The target was an HTH luxR-type domain-containing protein from Chloroflexota, possibly just one domain of it.

Target sequence: MRKNSLLPNSFSEREQEVFQLLLQGLSNKEIASTLGICQKTVEKHLANIYIKIGASSRAEAIVWYLEKGRDFPT

Starting nanobody, numbered sequentially along the chain: QVQLVESGGGLVQAGGSLKVSCAASGRTDLISAFAWFRQAPGKEREFVSGIVRGGSTYYADSVKGRFTISRDNTKNTVSLQMDSLKPEDTAVYYCAAPVPNLPGSSPNFFEFYWGQGTQVTVSS

Backbone model:
Amino acid sequence: MRKNSLLPNSFSEREQEVFQLLLQGLSNKEIASTLGICQKTVEKHLANIYIKIGASSRAEAIVWYLEKGRDFPT
Amino acid sequence: QVQLVESGGGLVQAGGSLKVSCAASGRTDLISAFAWFRQAPGKEREFVSGIVRGGSTYYADSVKGRFTISRDNTKNTVSLQMDSLKPEDTAVYYCAAPVPNLPGSSPNFFEFYWGQGTQVTVSS
Repeated sequence: MRKNSLLPNSFSEREQEVFQLLLQGLSNKEIASTLGICQKTVEKHLANIYIKIGASSRAEAIVWYLEKGRDFPT
Repeated sequence: QVQLVESGGGLVQAGGSLKVSCAASGRTDLISAFAWFRQAPGKEREFVSGIVRGGSTYYADSVKGRFTISRDNTKNTVSLQMDSLKPEDTAVYYCAAPVPNLPGSSPNFFEFYWGQGTQVTVSS
């Protein structure tokens, strides 16, 4: 097990769900509909995520995640 | 499970162009994004470009304006068009995609599927 010092301990379960949908290219409205929550709540989760990872935009957050990829043979 | 296979690498002269492709097979319906990485000898693997399911594209600063990522949903392929190539672009290019986090505990939020890589060599 390799320790990732930031992400698993920082994101709440709901924030992880929101972020995974963000990665799929869903808008805030689409994320809200998918999770059965209001769009304002999605905006709050995203704001908290951005603070936790030091991102200032959706694009920065997506690149941050993609850059954290791991090398697994096969 | 998902398998990723890169193709299209080769030898090209500086200033030339090359297109690398990544064919995805298996449970591709769960894949939210694809990314290209590269690794030159003696260097750390670095992000090159990414594309999310919704179609938005992203690039490392070193390749912006020269490389173009695209996705063909009908063939489950992701391509990287590399123009104005420089010797510094010489590397093994890897296709990668995040492993979906399913319900239940998972310590592998940063886990990715990886291809075996394709060598791109840019000669002066």

All structures and binding effects described here were computed, and none was measured.

The first trial was F109L, in the nanobody's CDR3. The phenylalanine lay against target L7 and Y65, and its backbone made a hydrogen bond to Y65. My reading of the prediction was that F109L left binding about unchanged, so the starting design remained the current lead. The leucine held no persistent contact with the target. Since giving up the ring's contacts cost so little, position 109 probably contributed little in this pose.

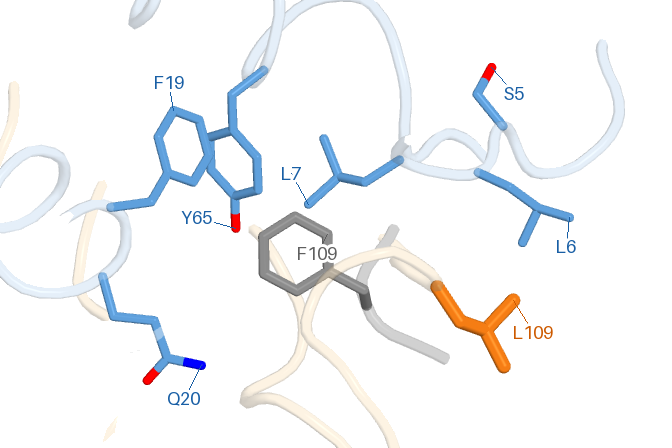
F109L near target L7, F19, Q20 and Y65, with the old side chain in gray, the new one in orange and target residues in blue. Only one of the repeated predictions is pictured each time, with dashes for its possible hydrogen bonds; some don't hold up in repeat predictions, and the text doesn't count them.

Next came F110T, one residue along CDR3, where the phenylalanine rested against target L7, W64, Y65 and K68. Predicted affinity came back lower, and the substitution was dropped. The threonine variant could not be placed on the target with confidence, so there were no new contacts to interpret. A short, partly polar side chain would plausibly be a poor replacement for a ring lying among largely hydrophobic neighbors.

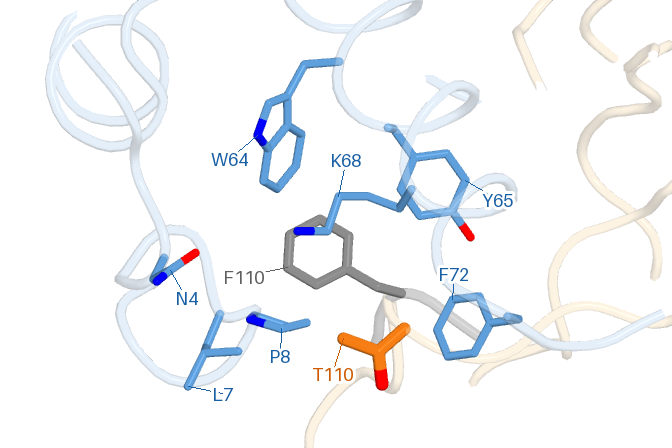
F110T with target L7, W64, Y65 and K68 among the surrounding residues.

F110L replaced that same ring, the one touching target L7, W64, Y65 and K68, with leucine. Modelled binding under F110L was roughly preserved, and the current lead stayed as it was. The leucine kept L7, Y65 and K68, let go of W64, and reached target S5 and L6. Set beside the threonine result, this suggested that the starting pose needed hydrophobic bulk at 110 but not necessarily an aromatic ring.

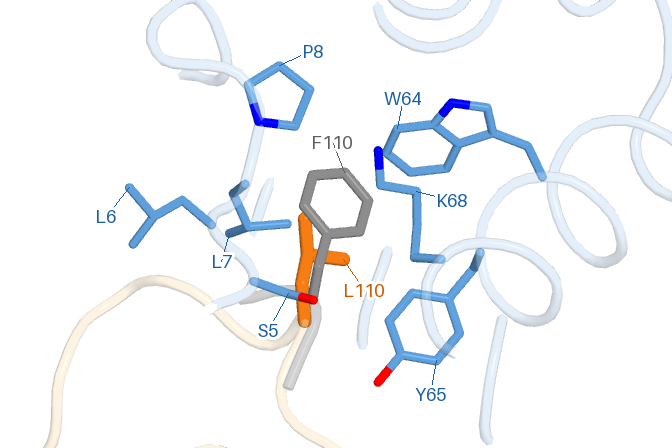
F110L beside target S5, L6, L7, W64, Y65 and K68.

The following trial combined two CDR3 substitutions, P98L+N108D. Nanobody P98 sat against target Y65, while N108 had no lasting contact. Once both were in the sequence, predicted affinity was much higher, and this design became the current lead. L98 only grazed target L66, whereas D108 formed hydrogen bonds to target S5 and the backbone of L6. The pose also shifted, and the backbones of nanobody N101 and F109 each gained a hydrogen bond to target Q20.

In the new arrangement, nanobody F109 lay among target F11, Q16, F19, Q20, L23 and Y65, and F110 had moved onto L23, Q24 and Y65. Removing a proline may have allowed CDR3 to settle differently, or the aspartate may have steadied it against the target's N-terminal segment. Neither substitution was tried alone, so the credit belonged to the pair.

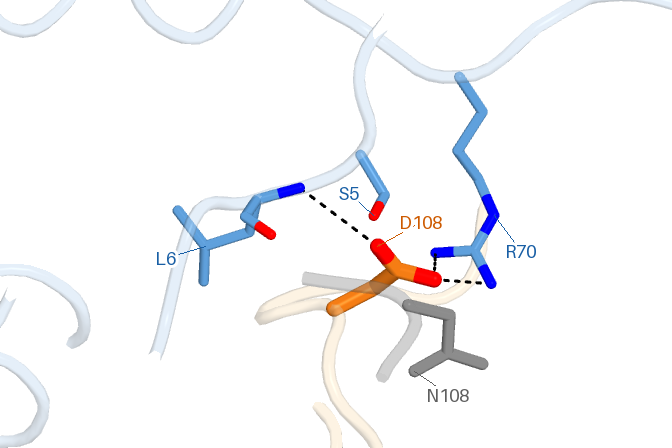
N108D with target S5, L6 and R70.

On that background came F110I+E111D, again in CDR3. F110 was now touching target L23, Q24 and Y65, and nanobody E111 had no regular partner on the target. I read the prediction as a sharp weakening of binding, and the pair was set aside. No reliable pose emerged for this variant. I suspected the isoleucine, since it replaced an interface residue and its branching close to the backbone gives it a very different shape from phenylalanine. Still, the shorter acid at 111 could have altered the loop, and this trial did not separate them.

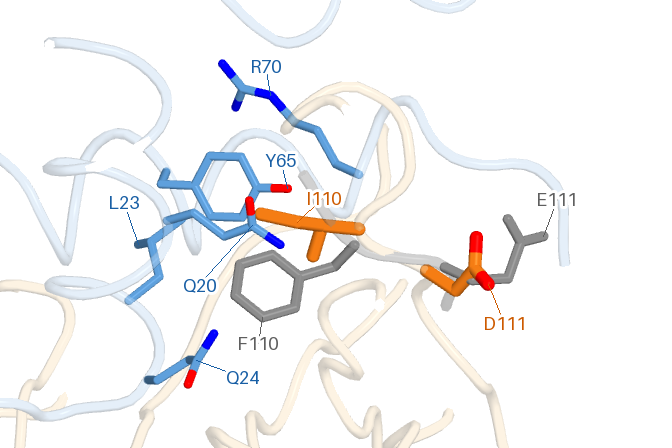
F110I+E111D near target Q20, L23, Q24, Y65 and R70.

F109E put an acid in place of the nanobody ring that contacted target F11, Q16, F19, Q20, L23 and Y65 and whose backbone bonded to Q20. The computed affinity went down, and the current lead was kept. The glutamate ended up merely brushing target N4 as the pose moved. Nanobody F37, L98 and F110 picked up target E67, L66 and F72, respectively, but S32 lost Q24 and F110 lost L23. Burying a carboxylate among hydrophobic side chains is costly, which probably explained why the residue left that site.

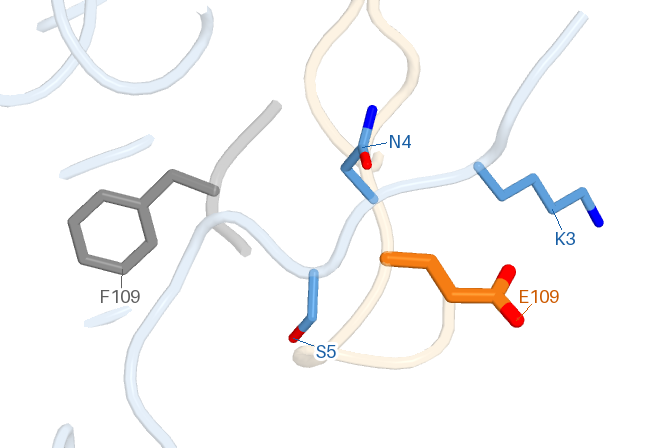
F109E with target K3, N4 and S5, the old binder superimposed on the new pose.

F110Q offered a polar amide where the nanobody's phenylalanine met target L23, Q24 and Y65. Binding under F110Q was predicted to be severely impaired, and it was not carried forward. The glutamine found no stable contact, and the nanobody shifted, with F109 losing its packing on target Q16 and F19 and its backbone bond to Q20. New interactions did not compensate: nanobody S32 bonded to the backbone of target L23, F37 touched E67, and E44 formed a salt bridge with R70. The ring at 110 seemed to help hold its neighbor in place as well as covering its own patch.

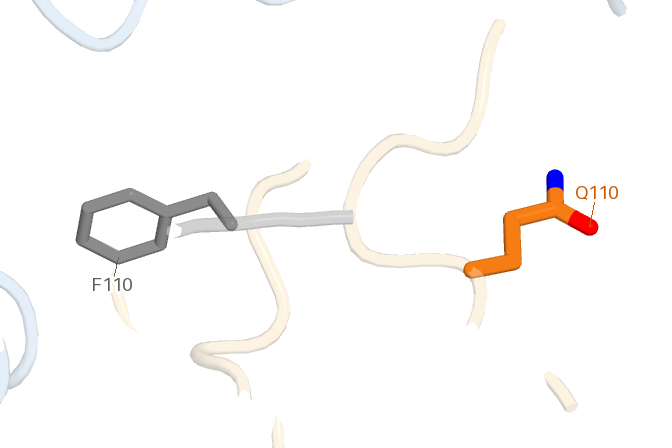
F110Q with the old binder superimposed on the new pose and no target residue near enough to draw.

F110W then enlarged the ring that lay on target L23, Q24 and Y65. With tryptophan in the sequence, expected affinity was lower, so phenylalanine stayed. W110 retained L23 and Y65 and reached target L7 and Q20 in place of Q24, while nanobody E111 gained packing and a salt bridge with target K3. However, the backbone hydrogen bond from nanobody F109 to target Q20 disappeared. The larger indole may have nudged the loop out of its preferred position, at a cost that the added contacts did not repay.

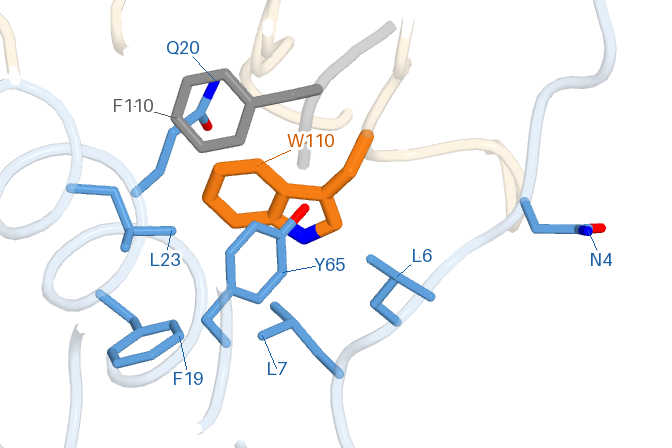
F110W among target L7, F19, Q20, L23 and Y65.

F109Y+F110S changed both CDR3 phenylalanines together. The first occupied the site formed by target F11, Q16, F19, Q20, L23 and Y65, and the second covered L23, Q24 and Y65. My reading was that the pair weakened predicted binding, and the current lead stood. In a shifted pose, Y109 only skimmed target R2 and S5, and S110 made no consistent contact. Nanobody F112 gained target F72, but N101 lost its backbone bond to Q20. Serine's lack of hydrophobic bulk could have accounted for this, as could an awkwardly placed tyrosine hydroxyl, so tyrosine could not be judged on its own.

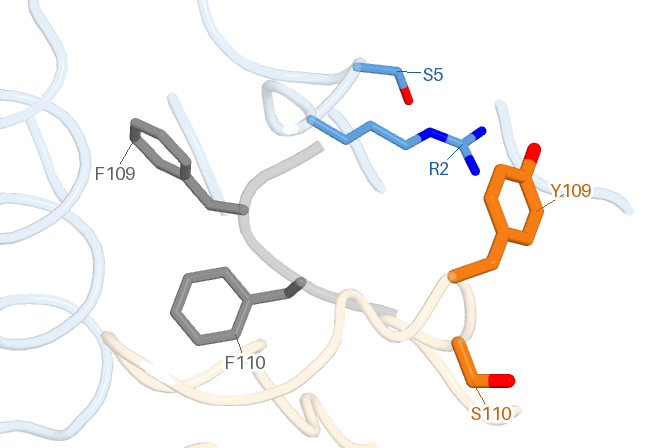
F109Y+F110S with target R2 and S5, the old binder superimposed on the new pose.

F110V placed a small hydrophobic residue where the nanobody's ring spanned target L23, Q24 and Y65. The predicted affinity registered a drop, and the valine was not kept. It still touched Y65 but no longer reached L23 or Q24. Hydrophobicity alone apparently did not suffice, and the side chain also had to be long enough to bridge these two parts of the target surface.

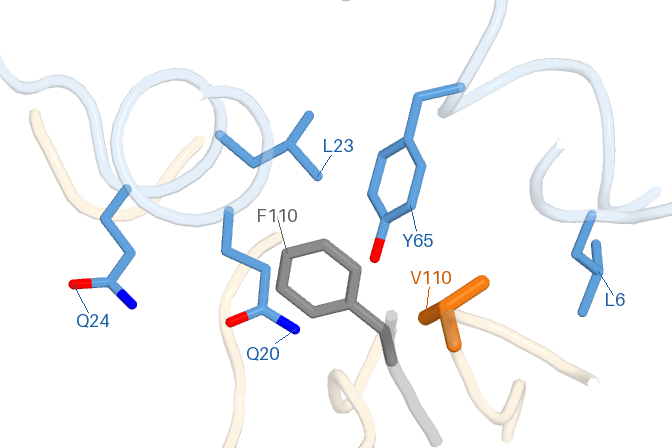
F110V near target Q20, L23, Q24 and Y65.

F109L was then tried on the P98L+N108D background. Here the phenylalanine contacted target F11, Q16, F19, Q20, L23 and Y65, with a backbone hydrogen bond to Q20. Modelled binding was greatly improved, and the design with all three substitutions became the current lead. L109 packed against F11, Q16, F19 and Y65, kept the backbone bond to Q20 and added one to Y65. Elsewhere, nanobody G104 made a backbone hydrogen bond to target Q16, F37 met E67, and L98 settled against L66.

The smaller, still hydrophobic leucine probably filled the site while letting the loop's backbone sit more favorably. The same substitution had made little difference in the starting design, where position 109 faced different surroundings, so its value appeared to depend on the pose.

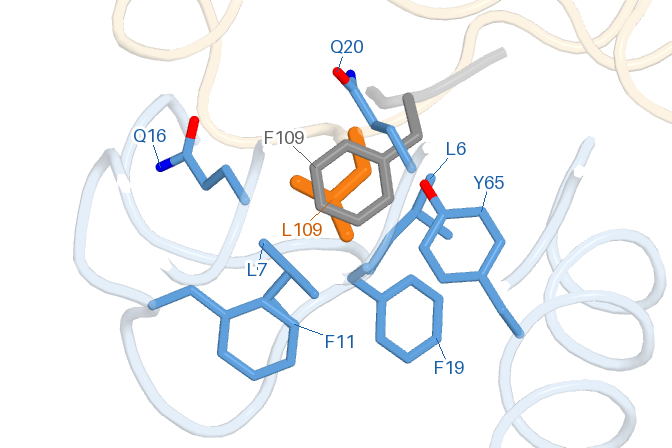
F109L among target F11, Q16, F19, Q20 and Y65.

S106N+P107S came next, a little earlier in CDR3. Nanobody S106 had no sustained contact, and P107 leaned on target R2. With both substitutions present, predicted affinity was essentially unchanged, and the current lead was retained. Neither N106 nor S107 engaged the target consistently. This suggested that the proline's contact near the target's N terminus was worth little, and that this stretch could accommodate small polar residues.

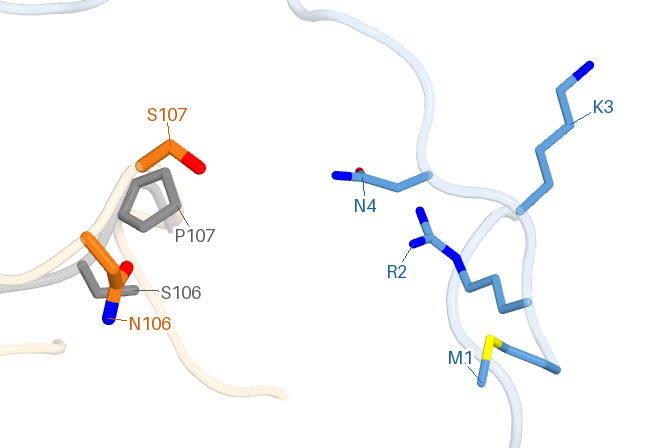
S106N+P107S beside target M1, R2, K3 and N4.

P107S was also tried alone, replacing the nanobody proline that touched target R2. I took the prediction to mean that binding stayed about the same, and the substitution was not adopted. The serine made only a glancing contact with target N9. That agreed with the paired trial and made it unlikely that two large, opposing effects had cancelled there.

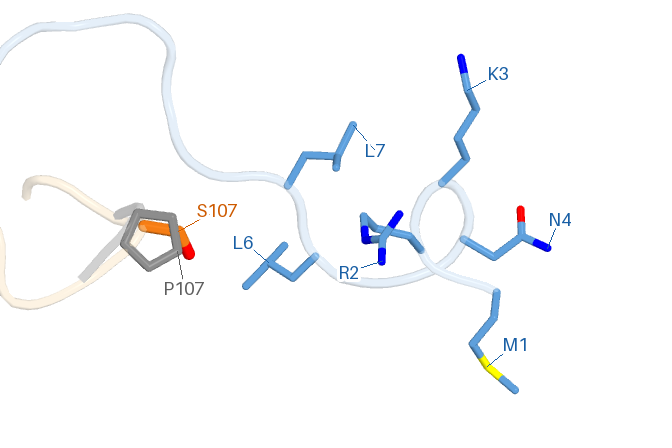
P107S near target R2, K3, N4, L6 and L7.

V52I+P107L joined a CDR2 substitution to one in CDR3. Nanobody V52 nestled against target L23 and Q24, and P107 touched R2. Computed affinity fell steeply, and the pair was discarded. I52 kept L23 and reached target G25 and I62 in place of Q24, while L107 scarcely met P8. Nanobody Y58 gained target L66, but S32 lost its hydrogen bond to Q24, F37 lost E67, and L98 lost L23. Because 107 had tolerated serine, my suspicion fell on the extra bulk at 52 disturbing the fit around L23 and Q24. Leucine at 107 was not tested alone, however, and might have contributed.

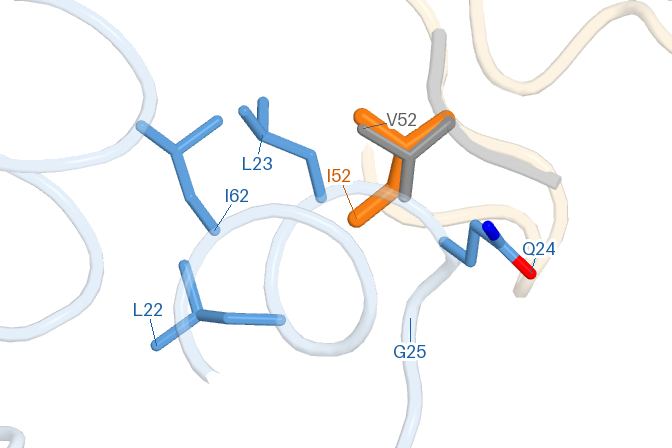
V52I beside target L23, Q24, G25 and I62.

S32N+Y58I involved CDR1 and CDR2. Nanobody S32 touched and hydrogen-bonded to target Q24, and Y58 lay across target A59, I62 and V63. Binding under this pair was predicted to be badly impaired, leaving the current lead in place. N32 still touched Q24, but its hydrogen bond went to the backbone of target Q20 instead. I58 held I62 and V63 without reaching A59. Nanobody P103 gained target E13, and L98 lost L23. Either the redirected hydrogen bond or the loss of a broad ring over the hydrophobic helix face could have been responsible.

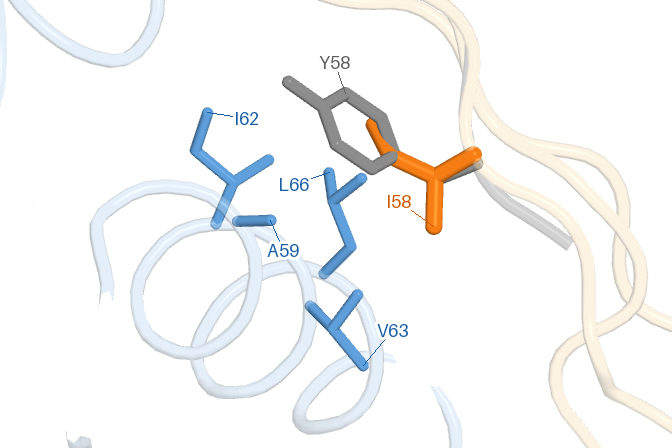
Y58I against target A59, I62, V63 and L66.

L109P replaced the CDR3 leucine that packed against target F11, Q16, F19 and Y65 and made backbone hydrogen bonds to Q20 and Y65. Once proline was in the sequence, expected affinity was far lower, so the leucine stayed. P109 kept F11, F19, Y65 and the bond to Q20, but lost Q16 and the bond to Y65. Nanobody S106 gained a backbone bond to target Q16, while F37 and L98 lost E67 and L66. Proline has no backbone NH and restricts the chain's geometry, either of which could explain why keeping much of the hydrophobic contact was not enough.

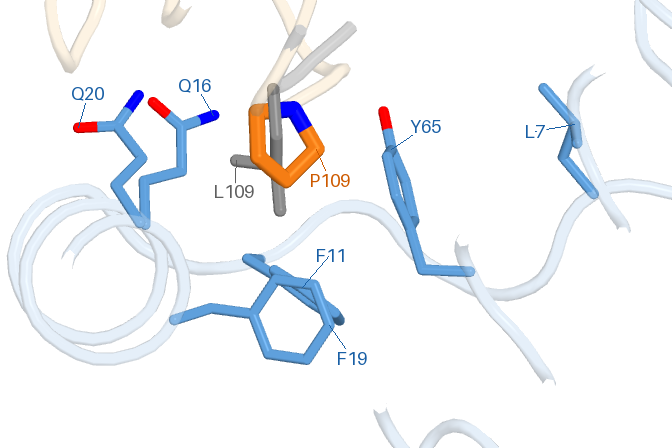
L109P among target F11, Q16, F19, Q20 and Y65.

F110P put proline at the neighboring position, where the nanobody's ring now touched target Q20, L23 and Y65 and its backbone bonded to Y65. My reading of the prediction was a large loss of binding, and the substitution was rejected. P110 held no steady contact and the pose moved. Nanobody S32 lost its hydrogen bond to target Q24, and V52 came away from L23 and Q24. Removing the ring and the backbone NH together probably unseated CDR3, with consequences reaching the other loops.

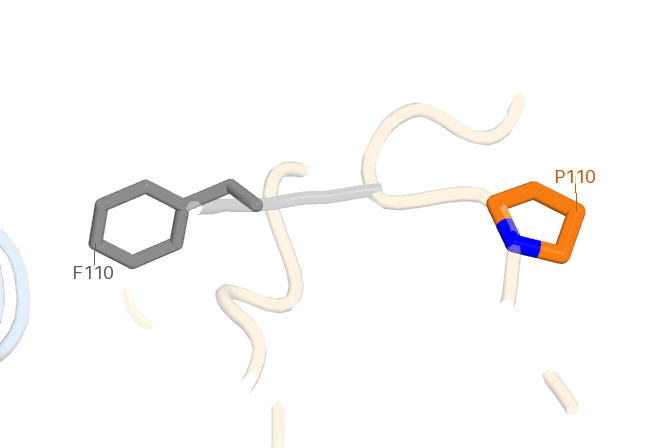
F110P with the old binder superimposed on the new pose and no target residue close enough to show.

The best design overall carried P98L+N108D+F109L. It was predicted to bind far better than the starting nanobody, and its interface was modelled with confidence.

Final sequence: QVQLVESGGGLVQAGGSLKVSCAASGRTDLISAFAWFRQAPGKEREFVSGIVRGGSTYYADSVKGRFTISRDNTKNTVSLQMDSLKPEDTAVYYCAALVPNLPGSSPDLFEFYWGQGTQVTVSS

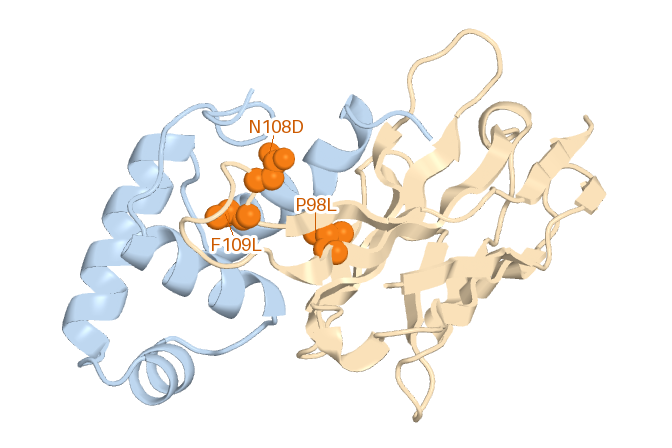
The whole final complex, with the target in pale blue, the nanobody in pale orange and the side chains that differ from the start as orange spheres.

Taken together, the predictions favored a CDR3 that laid hydrophobic side chains between target Y65 and the helix bearing Q16, F19, Q20 and L23, secured by backbone hydrogen bonds to Q16, Q20 and Y65. In that pose, nanobody position 109 did best with leucine, and poorly with glutamate or proline. Position 110 did best with phenylalanine, ahead of the smaller, polar and larger replacements tried, with leucine tolerated in the starting pose but not retested. L98, which finally lay against target L23, Y65 and L66, was favored together with D108, although the aspartate was not among the final contacts. Positions 106 and 107 accepted small polar residues.

Around that core, the favored design kept nanobody S32, V52, R53 and G54 at target Q24, and Y58 over A59, I62 and V63. The paired substitutions that touched 32, 52 and 58 argued for retaining a small hydrogen-bonding residue, a compact hydrophobic one and an aromatic ring, respectively, without proving each case. Nanobody F37, R45, F47, F112 and W114 covered the target's C-terminal stretch from Y65 to T74, but were never varied. Above all, the predictions favored avoiding charge at 109, polar side chains at 110 and proline at either, and not trading the loop's backbone hydrogen bonds for extra contacts at the periphery.